# Shaping a minibinder against a NIPSNAP protein

A glutamate on one helix of the target, a NIPSNAP protein from Actinomycetes, was ringed by aromatic and positively charged side chains of the starting 77-residue minibinder. Nearby, the binder's tail reached a patch of aromatic residues. Every structure here, and every gain, loss or tie, came from computation rather than measurement.

Target sequence: MAALPETPRPADAPERTTFMRRYTLDPALADEFVSFLTKRVIPAREERGFTVESIWLSDGKDELTWFVSRFGDREEFAEAERAWEDSPERAEIFTDAPAYVTGKDLRAVTRLS

Starting binder: DELIEEYARRMGMSEEEVREQLRRYAREYVEKWRILGEEMSEEEAEAELMRKARRYLKGGDAARAFANLAQYYLAGI

Computed backbone of the complex, before any changes:
């Protein structure tokens, strides 16, 4: 029987990397932003291996929080994020987008459930 | 730069005021990537943001290009 690998493999790192994203919104634009996110942005990210784990809108519609993950470690996530950021599809999606977001927060997180 | 000149003209700002705004955006972009685990200089961030903004410039639409910097690249959507 071959010895178990000692190299750092995906099993030694989290199988998924997840970032929490939180945005401050103008409540008057929140529903439009959610529609833009769900109809344009999320499908395009999913084609690139991202998973949107959940999306939460505050009761006052002034804050949206969403959790975006991908298989792989943090370096692999960052590489995919840069590829998304640099893609022609993203540029097209955002060409005519209104200014929805006035504040932001980004954090690495671990899913517990 | 043609994008900076056009935005300054459209918004009634000096070119220096526009460059200051771009420097603030560059600092925010550096911080976003640091959180994601990558390092870059403010100079590299500014250059990258300008390259990205030029993708949205069509027929003098500099205001939209800068809105894209502020809202979507910095927010990481």
């Amino acid at each position: 029987m071959a010895a178990l690998p000692e190299t750092p493999r995906p099993a030694d790192a989290p199988e998924r990397t997840t970032f929490m994203r939180r945005y401050t919104l103008d409540p008057a634009l929140a529903d439009e932003f959610v529609s833009f996110l769900t109809k344009r942005v999320i499908p395009a990210r999913e084609e690139r291996g991202f998973t949107v784990e959940s999306i939460w809108l505050s009761d006052g519609k002034d804050e949206l929080t969403w959790f975006v993950s991908r298989f792989g470690d943090r370096e692999e996530f960052a590489e995919a994020e840069r590829a998304w950021e640099d893609s022609p599809e993203r540029a097209e999606i955002f060409t005519d987008a209104p200014a929805y977001v006035t504040g932001k927060d980004l954090r690495a997180v671990t899913r517990l459930s | 730069d043609e994008l900076i000149e056009e935005y300054a003209r459209r918004m009634g700002m000096s070119e220096e005021e526009v460059r200051e705004q771009l420097r603030r955006y560059a600092r925010e972009y550096v911080e976003k990537w640091r959180i994601l685990g990558e390092e870059m200089s403010e100079e590299e961030a500014e250059a990258e943001l300008m390259r990205k903004a030029r993708r949205y410039l069509k027929g003098g639409d500099a205001a939209r290009a800068f809105a894209n910097l502020a809202q979507y690249y910095l927010a990481g959507i």

Each variant was made from the current lead, initially the starting binder, and compared with it. All changes were to the binder.

## 1. Gln71→Met and Ile77→Glu

With Gln71→Met in helix 4 and Ile77→Glu at the C-terminus, the modelled interface deteriorated. Met71 lacked glutamine's hydrogen bond to the backbone of target Val101. Glu77 formed a salt bridge with target Arg90 but put a charge among Tyr23, Phe33 and Phe94, probably an unfavorable setting. Either change could have been responsible.

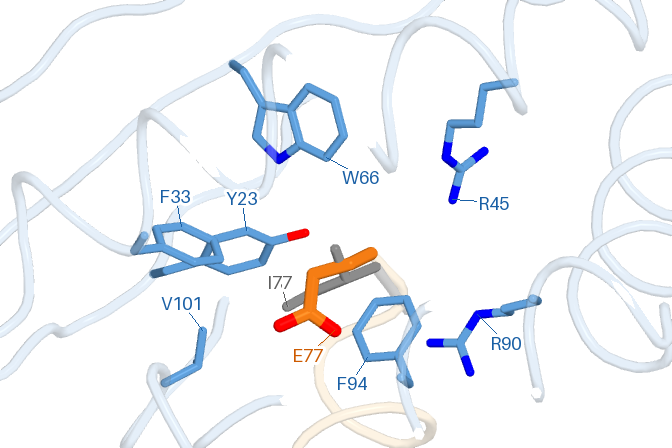
Ile77→Glu near target Tyr23, Phe33, Arg90 and Phe94, with the old side chain gray, the new one orange and target residues blue. Dashes in these pictures mark polar contacts in a single prediction; some don't hold up in repeat predictions, and the text doesn't count them.

## 2. Asn68→Glu and Leu74→Gln

Combining Asn68→Glu in helix 4 with Leu74→Gln in the tail made the modelled interface deteriorate. Asn68 had hydrogen-bonded to the backbone of target Phe94, whereas glutamate, which cannot donate such a bond, found no steady partner. Gln74 only grazed target Lys104, against which leucine had rested.

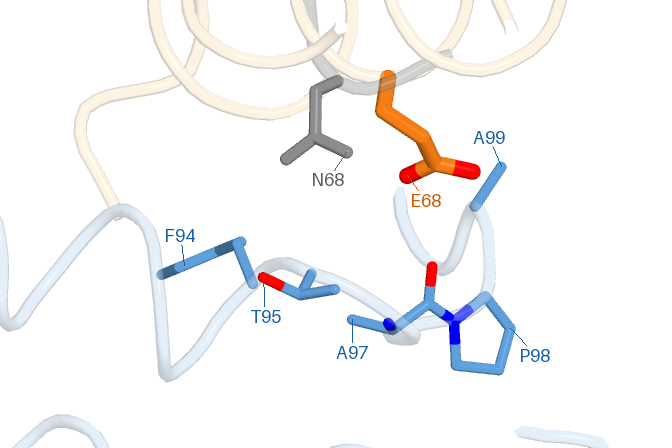
Asn68→Glu beside target Phe94, Thr95 and Ala97.

## 3. Glu38→Tyr and Asn68→Gln

Glu38→Tyr, in the loop after helix 2, and Asn68→Gln together improved the modelled interface. Tyr38 lay against target Arg82, replacing a salt bridge, while Gln68 preserved the bond to the backbone of target Phe94. Aromatic rings often pair well with arginine, but neither change was tested alone. This variant became the current lead.

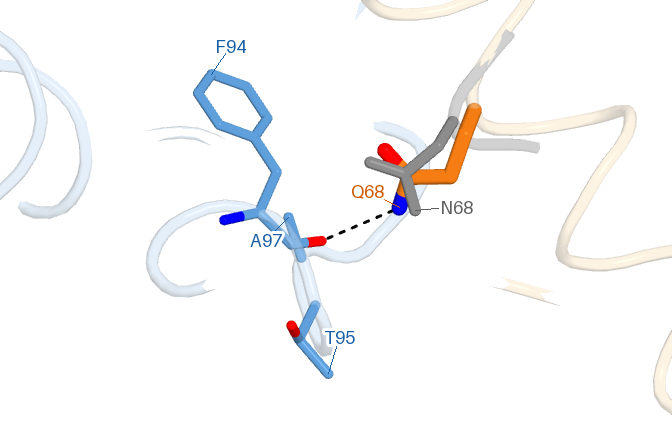
Asn68→Gln with target Phe94, Thr95 and Ala97.

## 4. Tyr72→His

After Tyr72→His in helix 4, the modelled interface improved. The smaller ring still touched target Phe94 and bonded to the Pro98 backbone. It gave up contacts with target Ala97 and Tyr100, while its own backbone bonded to Arg90. Histidine may have fitted this loop more easily, though the contacts offered no clear explanation. The change was carried forward.

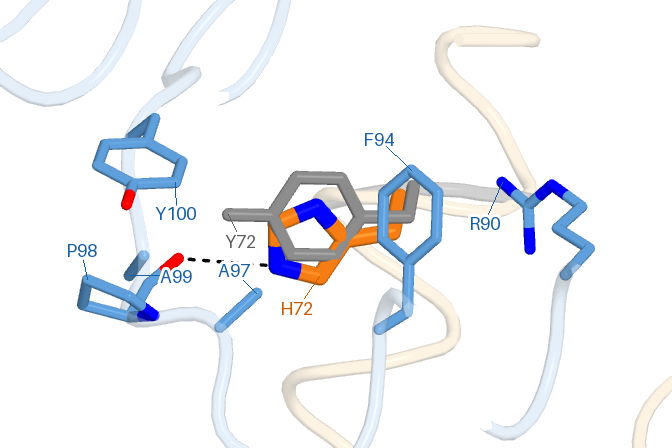
Tyr72→His among target Arg90, Phe94, Pro98 and Tyr100.

## 5. Lys32→Tyr and Ile77→Leu

The pairing of Lys32→Tyr in helix 2 with Ile77→Leu caused the modelled interface to deteriorate sharply. Tyr32 bonded to target Arg21 and Glu81 but sacrificed the salt bridge with Glu85. Leu77 remained among the target's aromatic rings, losing touch with Val41. The missing charge pair was a plausible cause.

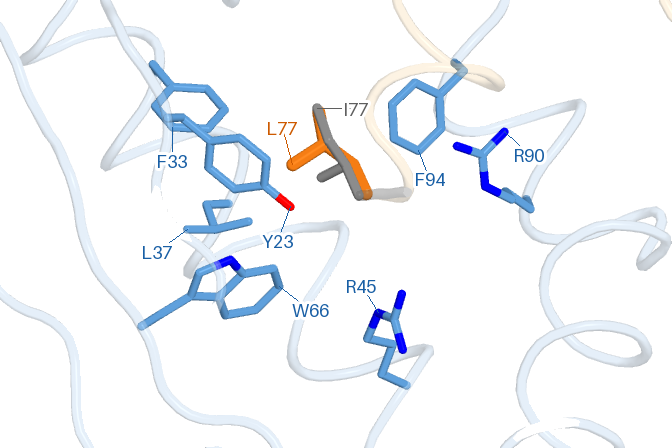
Ile77→Leu near target Tyr23, Phe33 and Phe94.

## 6. Lys52→Tyr

Lys52→Tyr in helix 3 left the modelled interface worse. Lysine had formed salt bridges with target Glu85 and Asp86. Tyrosine touched both but could not offset their charge, suggesting that this acidic spot favored a cation.

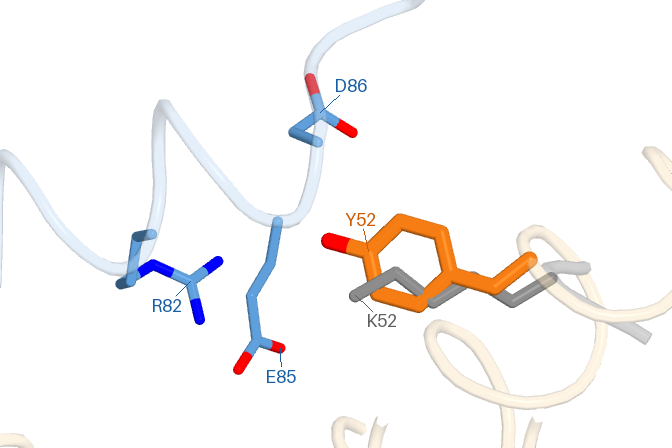
Lys52→Tyr facing target Arg82, Glu85 and Asp86.

## 7. Gln21→Met and Gly76→Pro

With Gln21→Met in helix 2 and Gly76→Pro in the tail, the modelled interface held about level. Neither residue at binder position 21 engaged the target steadily. Pro76 maintained backbone bonds to target Arg21 and Arg45 and added contacts with Tyr23 and Leu106, but neighboring tail residues lost some of theirs. The current lead stayed.

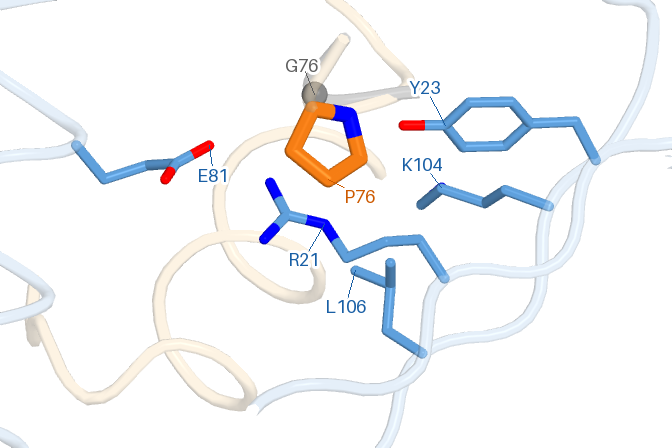
Gly76→Pro beside target Arg21, Tyr23 and Leu106.

## 8. Gly37→Ile and Arg64→Asn

When Gly37→Ile, just after helix 2, accompanied Arg64→Asn in helix 4, the modelled interface deteriorated greatly. Ile37 pressed against target Arg74, which lost its bond to the backbone of binder Ile35. The short Asn64 missed the target Thr95 backbone that arginine had reached. A distorted turn, lost reach or both could account for this.

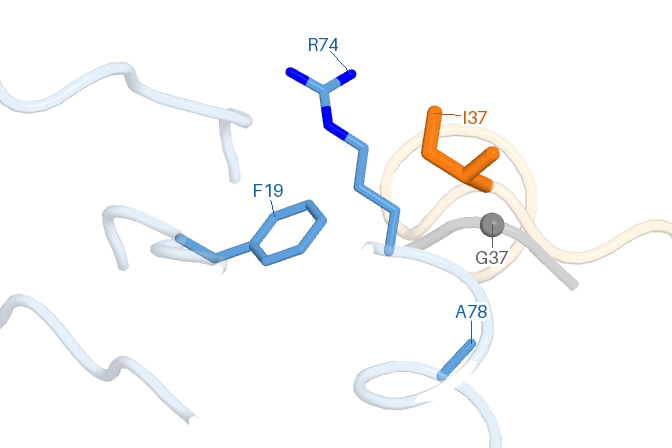
Gly37→Ile near target Phe19, Arg74 and Ala78.

## 9. Trp33→Gln

Trp33→Gln in helix 2 brought a steep deterioration of the modelled interface. The indole had covered target Glu81, Arg82 and Glu85, while glutamine merely brushed the latter pair. Charged side chains have hydrocarbon stems, and a broad ring probably buried them far better.

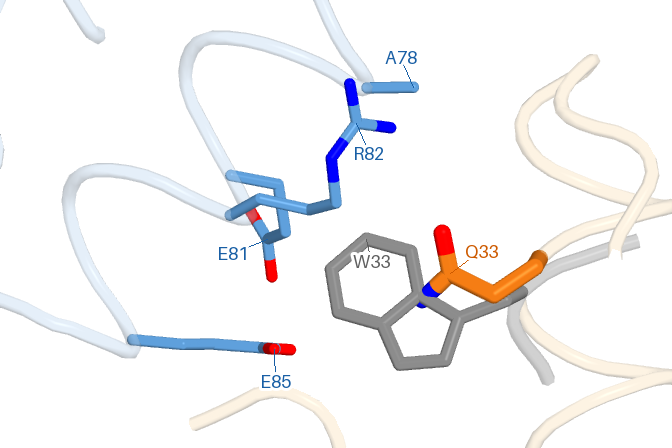
Trp33→Gln opposite target Glu81, Arg82 and Glu85.

## 10. Gly76→Pro and Ile77→Leu

Gly76→Pro with Ile77→Leu left the modelled interface essentially unchanged, and neither was kept. Pro76 again met target Leu106, and Leu77 nestled against Tyr23, Phe33, Phe94 and Val101. Leucine was thus tolerated, at least beside proline, which pointed toward Lys32→Tyr as the main liability in variant 5.

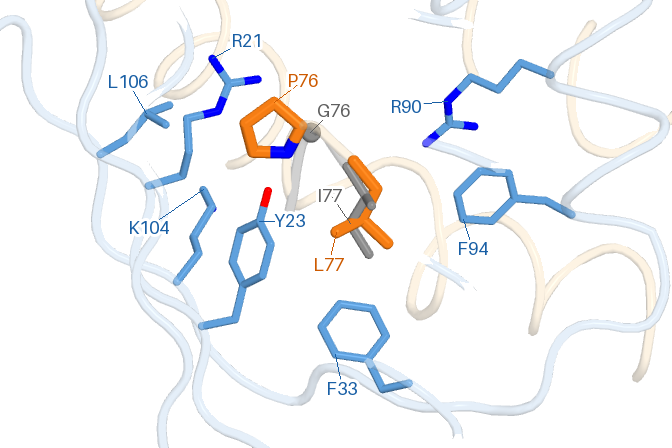
Gly76→Pro and Ile77→Leu with target Arg21, Tyr23, Phe33, Phe94 and Leu106.

## 11. Met40→Trp

On making Met40→Trp in the loop before helix 3, the modelled interface deteriorated. Tryptophan leaned on target Arg82, which methionine had scarcely reached, but binder Trp33 lost its close fit against target Glu85. The added ring may have disturbed a more valuable contact.

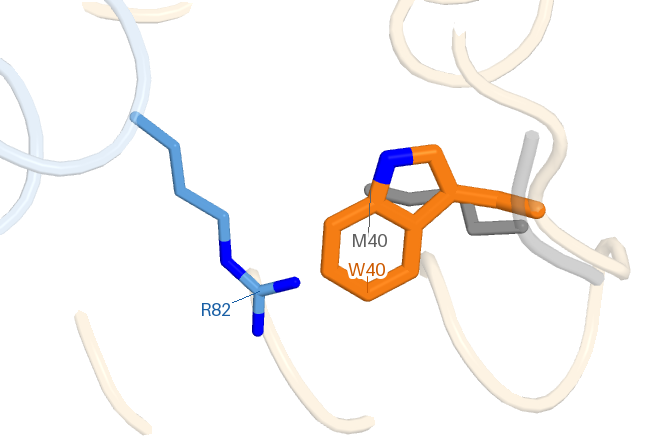
Met40→Trp next to target Arg82.

## 12. Lys32→Arg and Lys52→Gly

Under Lys32→Arg and Lys52→Gly, the modelled interface deteriorated markedly. Arg32 retained the salt bridge with target Glu85, whereas Gly52 abandoned both Glu85 and Asp86. Glycine also tends to destabilize helices, making it the likelier culprit, consistent with variant 6.

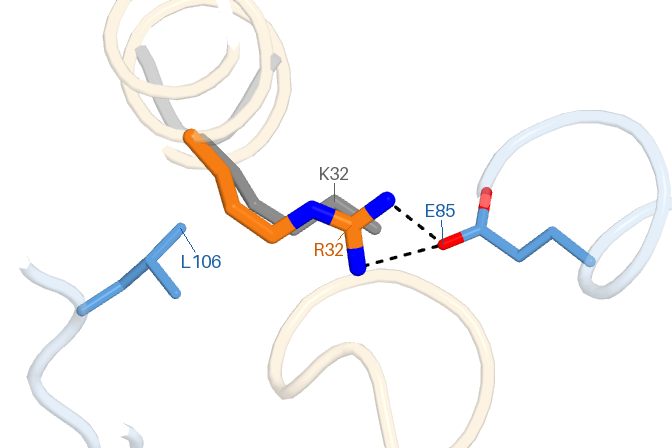
Lys32→Arg with target Glu85 and Leu106.

## 13. Tyr56→His and Ala75→Ile

Tyr56→His in helix 3, together with Ala75→Ile in the tail, improved the modelled interface. His56 settled against target Ala91, whereas tyrosine had touched Thr95. Ile75 extended alanine's contact with target Tyr23 to include Val101, plausibly filling hydrophobic space. The credit could not be divided, and both changes entered the current lead.

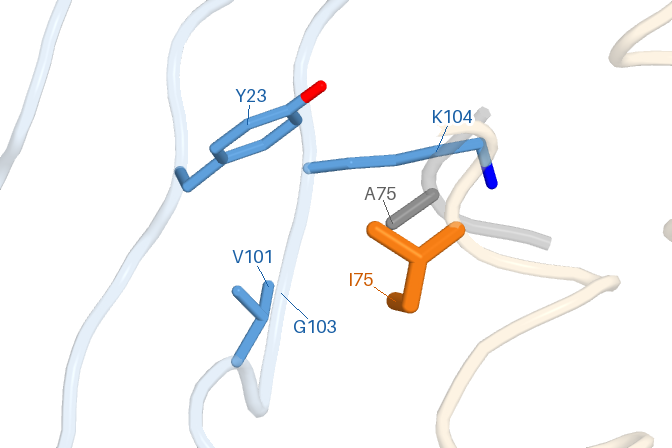
Ala75→Ile beside target Tyr23, Val101 and Lys104.

## 14. Ile35→Val

Ile35→Val in helix 2 made no appreciable difference to the modelled interface and was not adopted. Valine kept both the backbone bond to target Arg74 and the contact with Leu106, so isoleucine's extra carbon appeared dispensable.

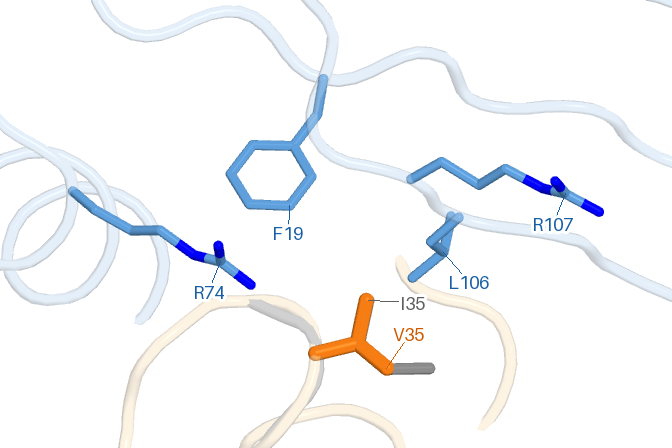
Ile35→Val near target Phe19, Arg74 and Leu106.

## 15. Tyr38→Glu and Ile75→Ala

With the reversions Tyr38→Glu and Ile75→Ala, the modelled interface deteriorated. Glu38 regained its salt bridge with target Arg82, while Ala75 lost contact with target Val101. This supported the larger residues as a pair without showing which mattered more.

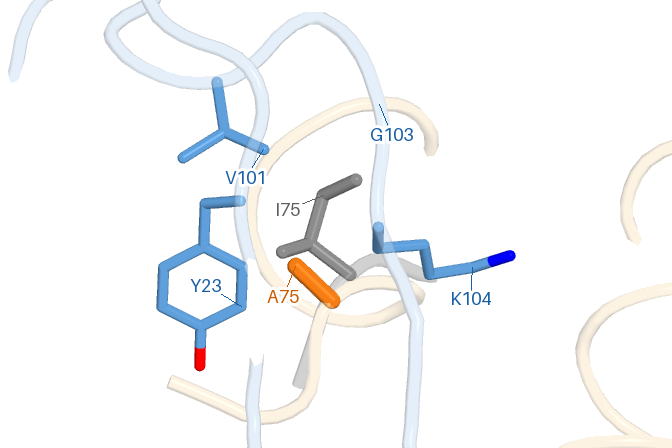
Ile75→Ala with target Tyr23, Val101 and Lys104.

## 16. Gln68→Leu

The modelled interface deteriorated with Gln68→Leu. Leucine could not replace the hydrogen bond to the backbone of target Phe94 and made only glancing contact there. As with glutamate in variant 2, the missing donor seemed to matter.

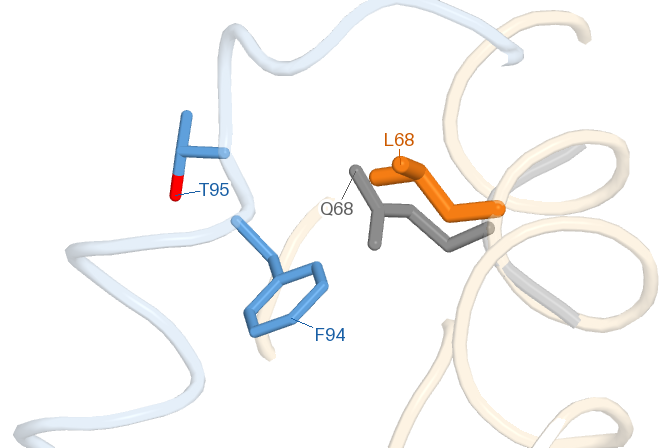
Gln68→Leu beside target Phe94 and Thr95.

## 17. His56→Val

His56→Val led the modelled interface to deteriorate. Valine fell short of target Ala91, and binder Lys52 and Arg55 lost some contact with target Asp86. The longer histidine may have helped seat helix 3.

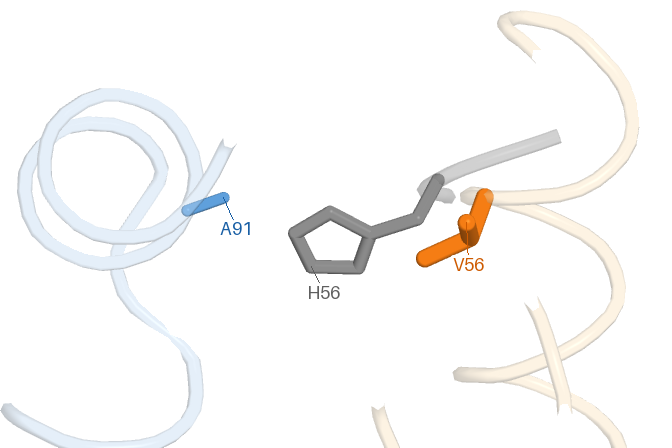
His56→Val opposite target Ala91.

## 18. Leu36→Ile and Leu74→Phe

Leu36→Ile in helix 2 plus Leu74→Phe produced a large deterioration in the modelled interface. Ile36 kept target Phe19 and gained Ala78 and Arg74 as partners, but lost Leu106. Phe74 lacked leucine's backbone bond to target Lys104. All these side chains were hydrophobic, so shape was the probable problem at one or both positions.

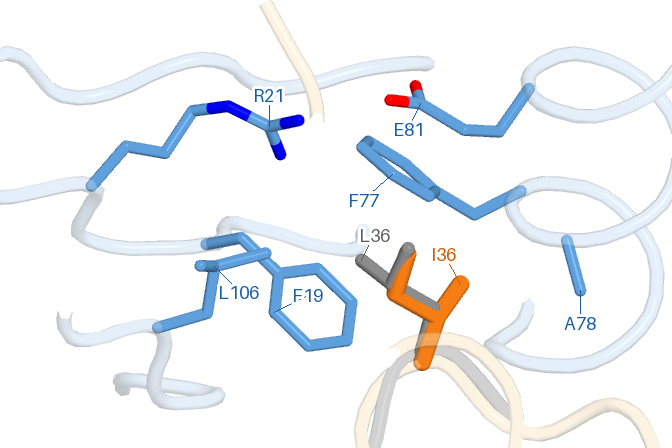
Leu36→Ile among target Phe19, Ala78 and Leu106.

## 19. Tyr38→Phe

Following Tyr38→Phe, the modelled interface was much the same, and tyrosine was retained. Phenylalanine also rested against target Arg82, suggesting that the hydroxyl contributed little.

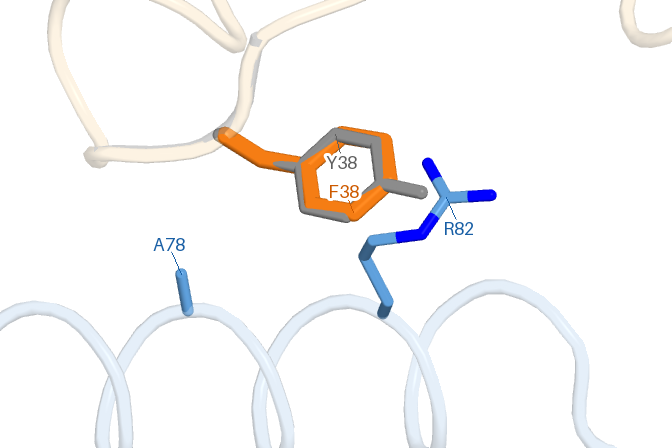
Tyr38→Phe with target Ala78 and Arg82.

## What the target favors

The best design was variant 13, carrying Glu38→Tyr, Tyr56→His, Asn68→Gln, Tyr72→His and Ala75→Ile. Its modelled interface was confidently predicted and greatly improved over the start.

Final binder: DELIEEYARRMGMSEEEVREQLRRYAREYVEKWRILGYEMSEEEAEAELMRKARRHLKGGDAARAFAQLAQHYLIGI

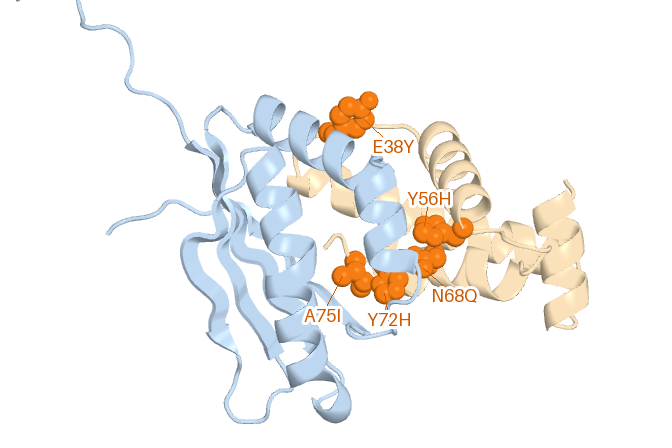
The final complex, with the target pale blue, the binder pale orange and side chains differing from the start as orange spheres.

Along the target's charged helix, the predictions favored a broad ring at binder position 33 and positive charges at 32 and 52, facing target Glu85 and, for 52, Asp86. Either tyrosine or phenylalanine served at binder position 38, against target Arg82. Farther along, they favored a hydrogen-bond donor at binder position 68 for the target Phe94 backbone, histidine over tyrosine at 72, and histidine over valine at 56.

In the binder's tail, the predictions favored hydrophobic residues at 75 and 77, against the patch around target Tyr23, though that evidence came from paired changes. The same caution applied to keeping binder Leu36, Gly37, Arg64 and Leu74. The predictions argued against neutralizing the binder's lysines at 32 and 52, replacing its Trp33 with a small polar residue, adding tryptophan at its position 40, or placing glutamate at its positions 68 or 77.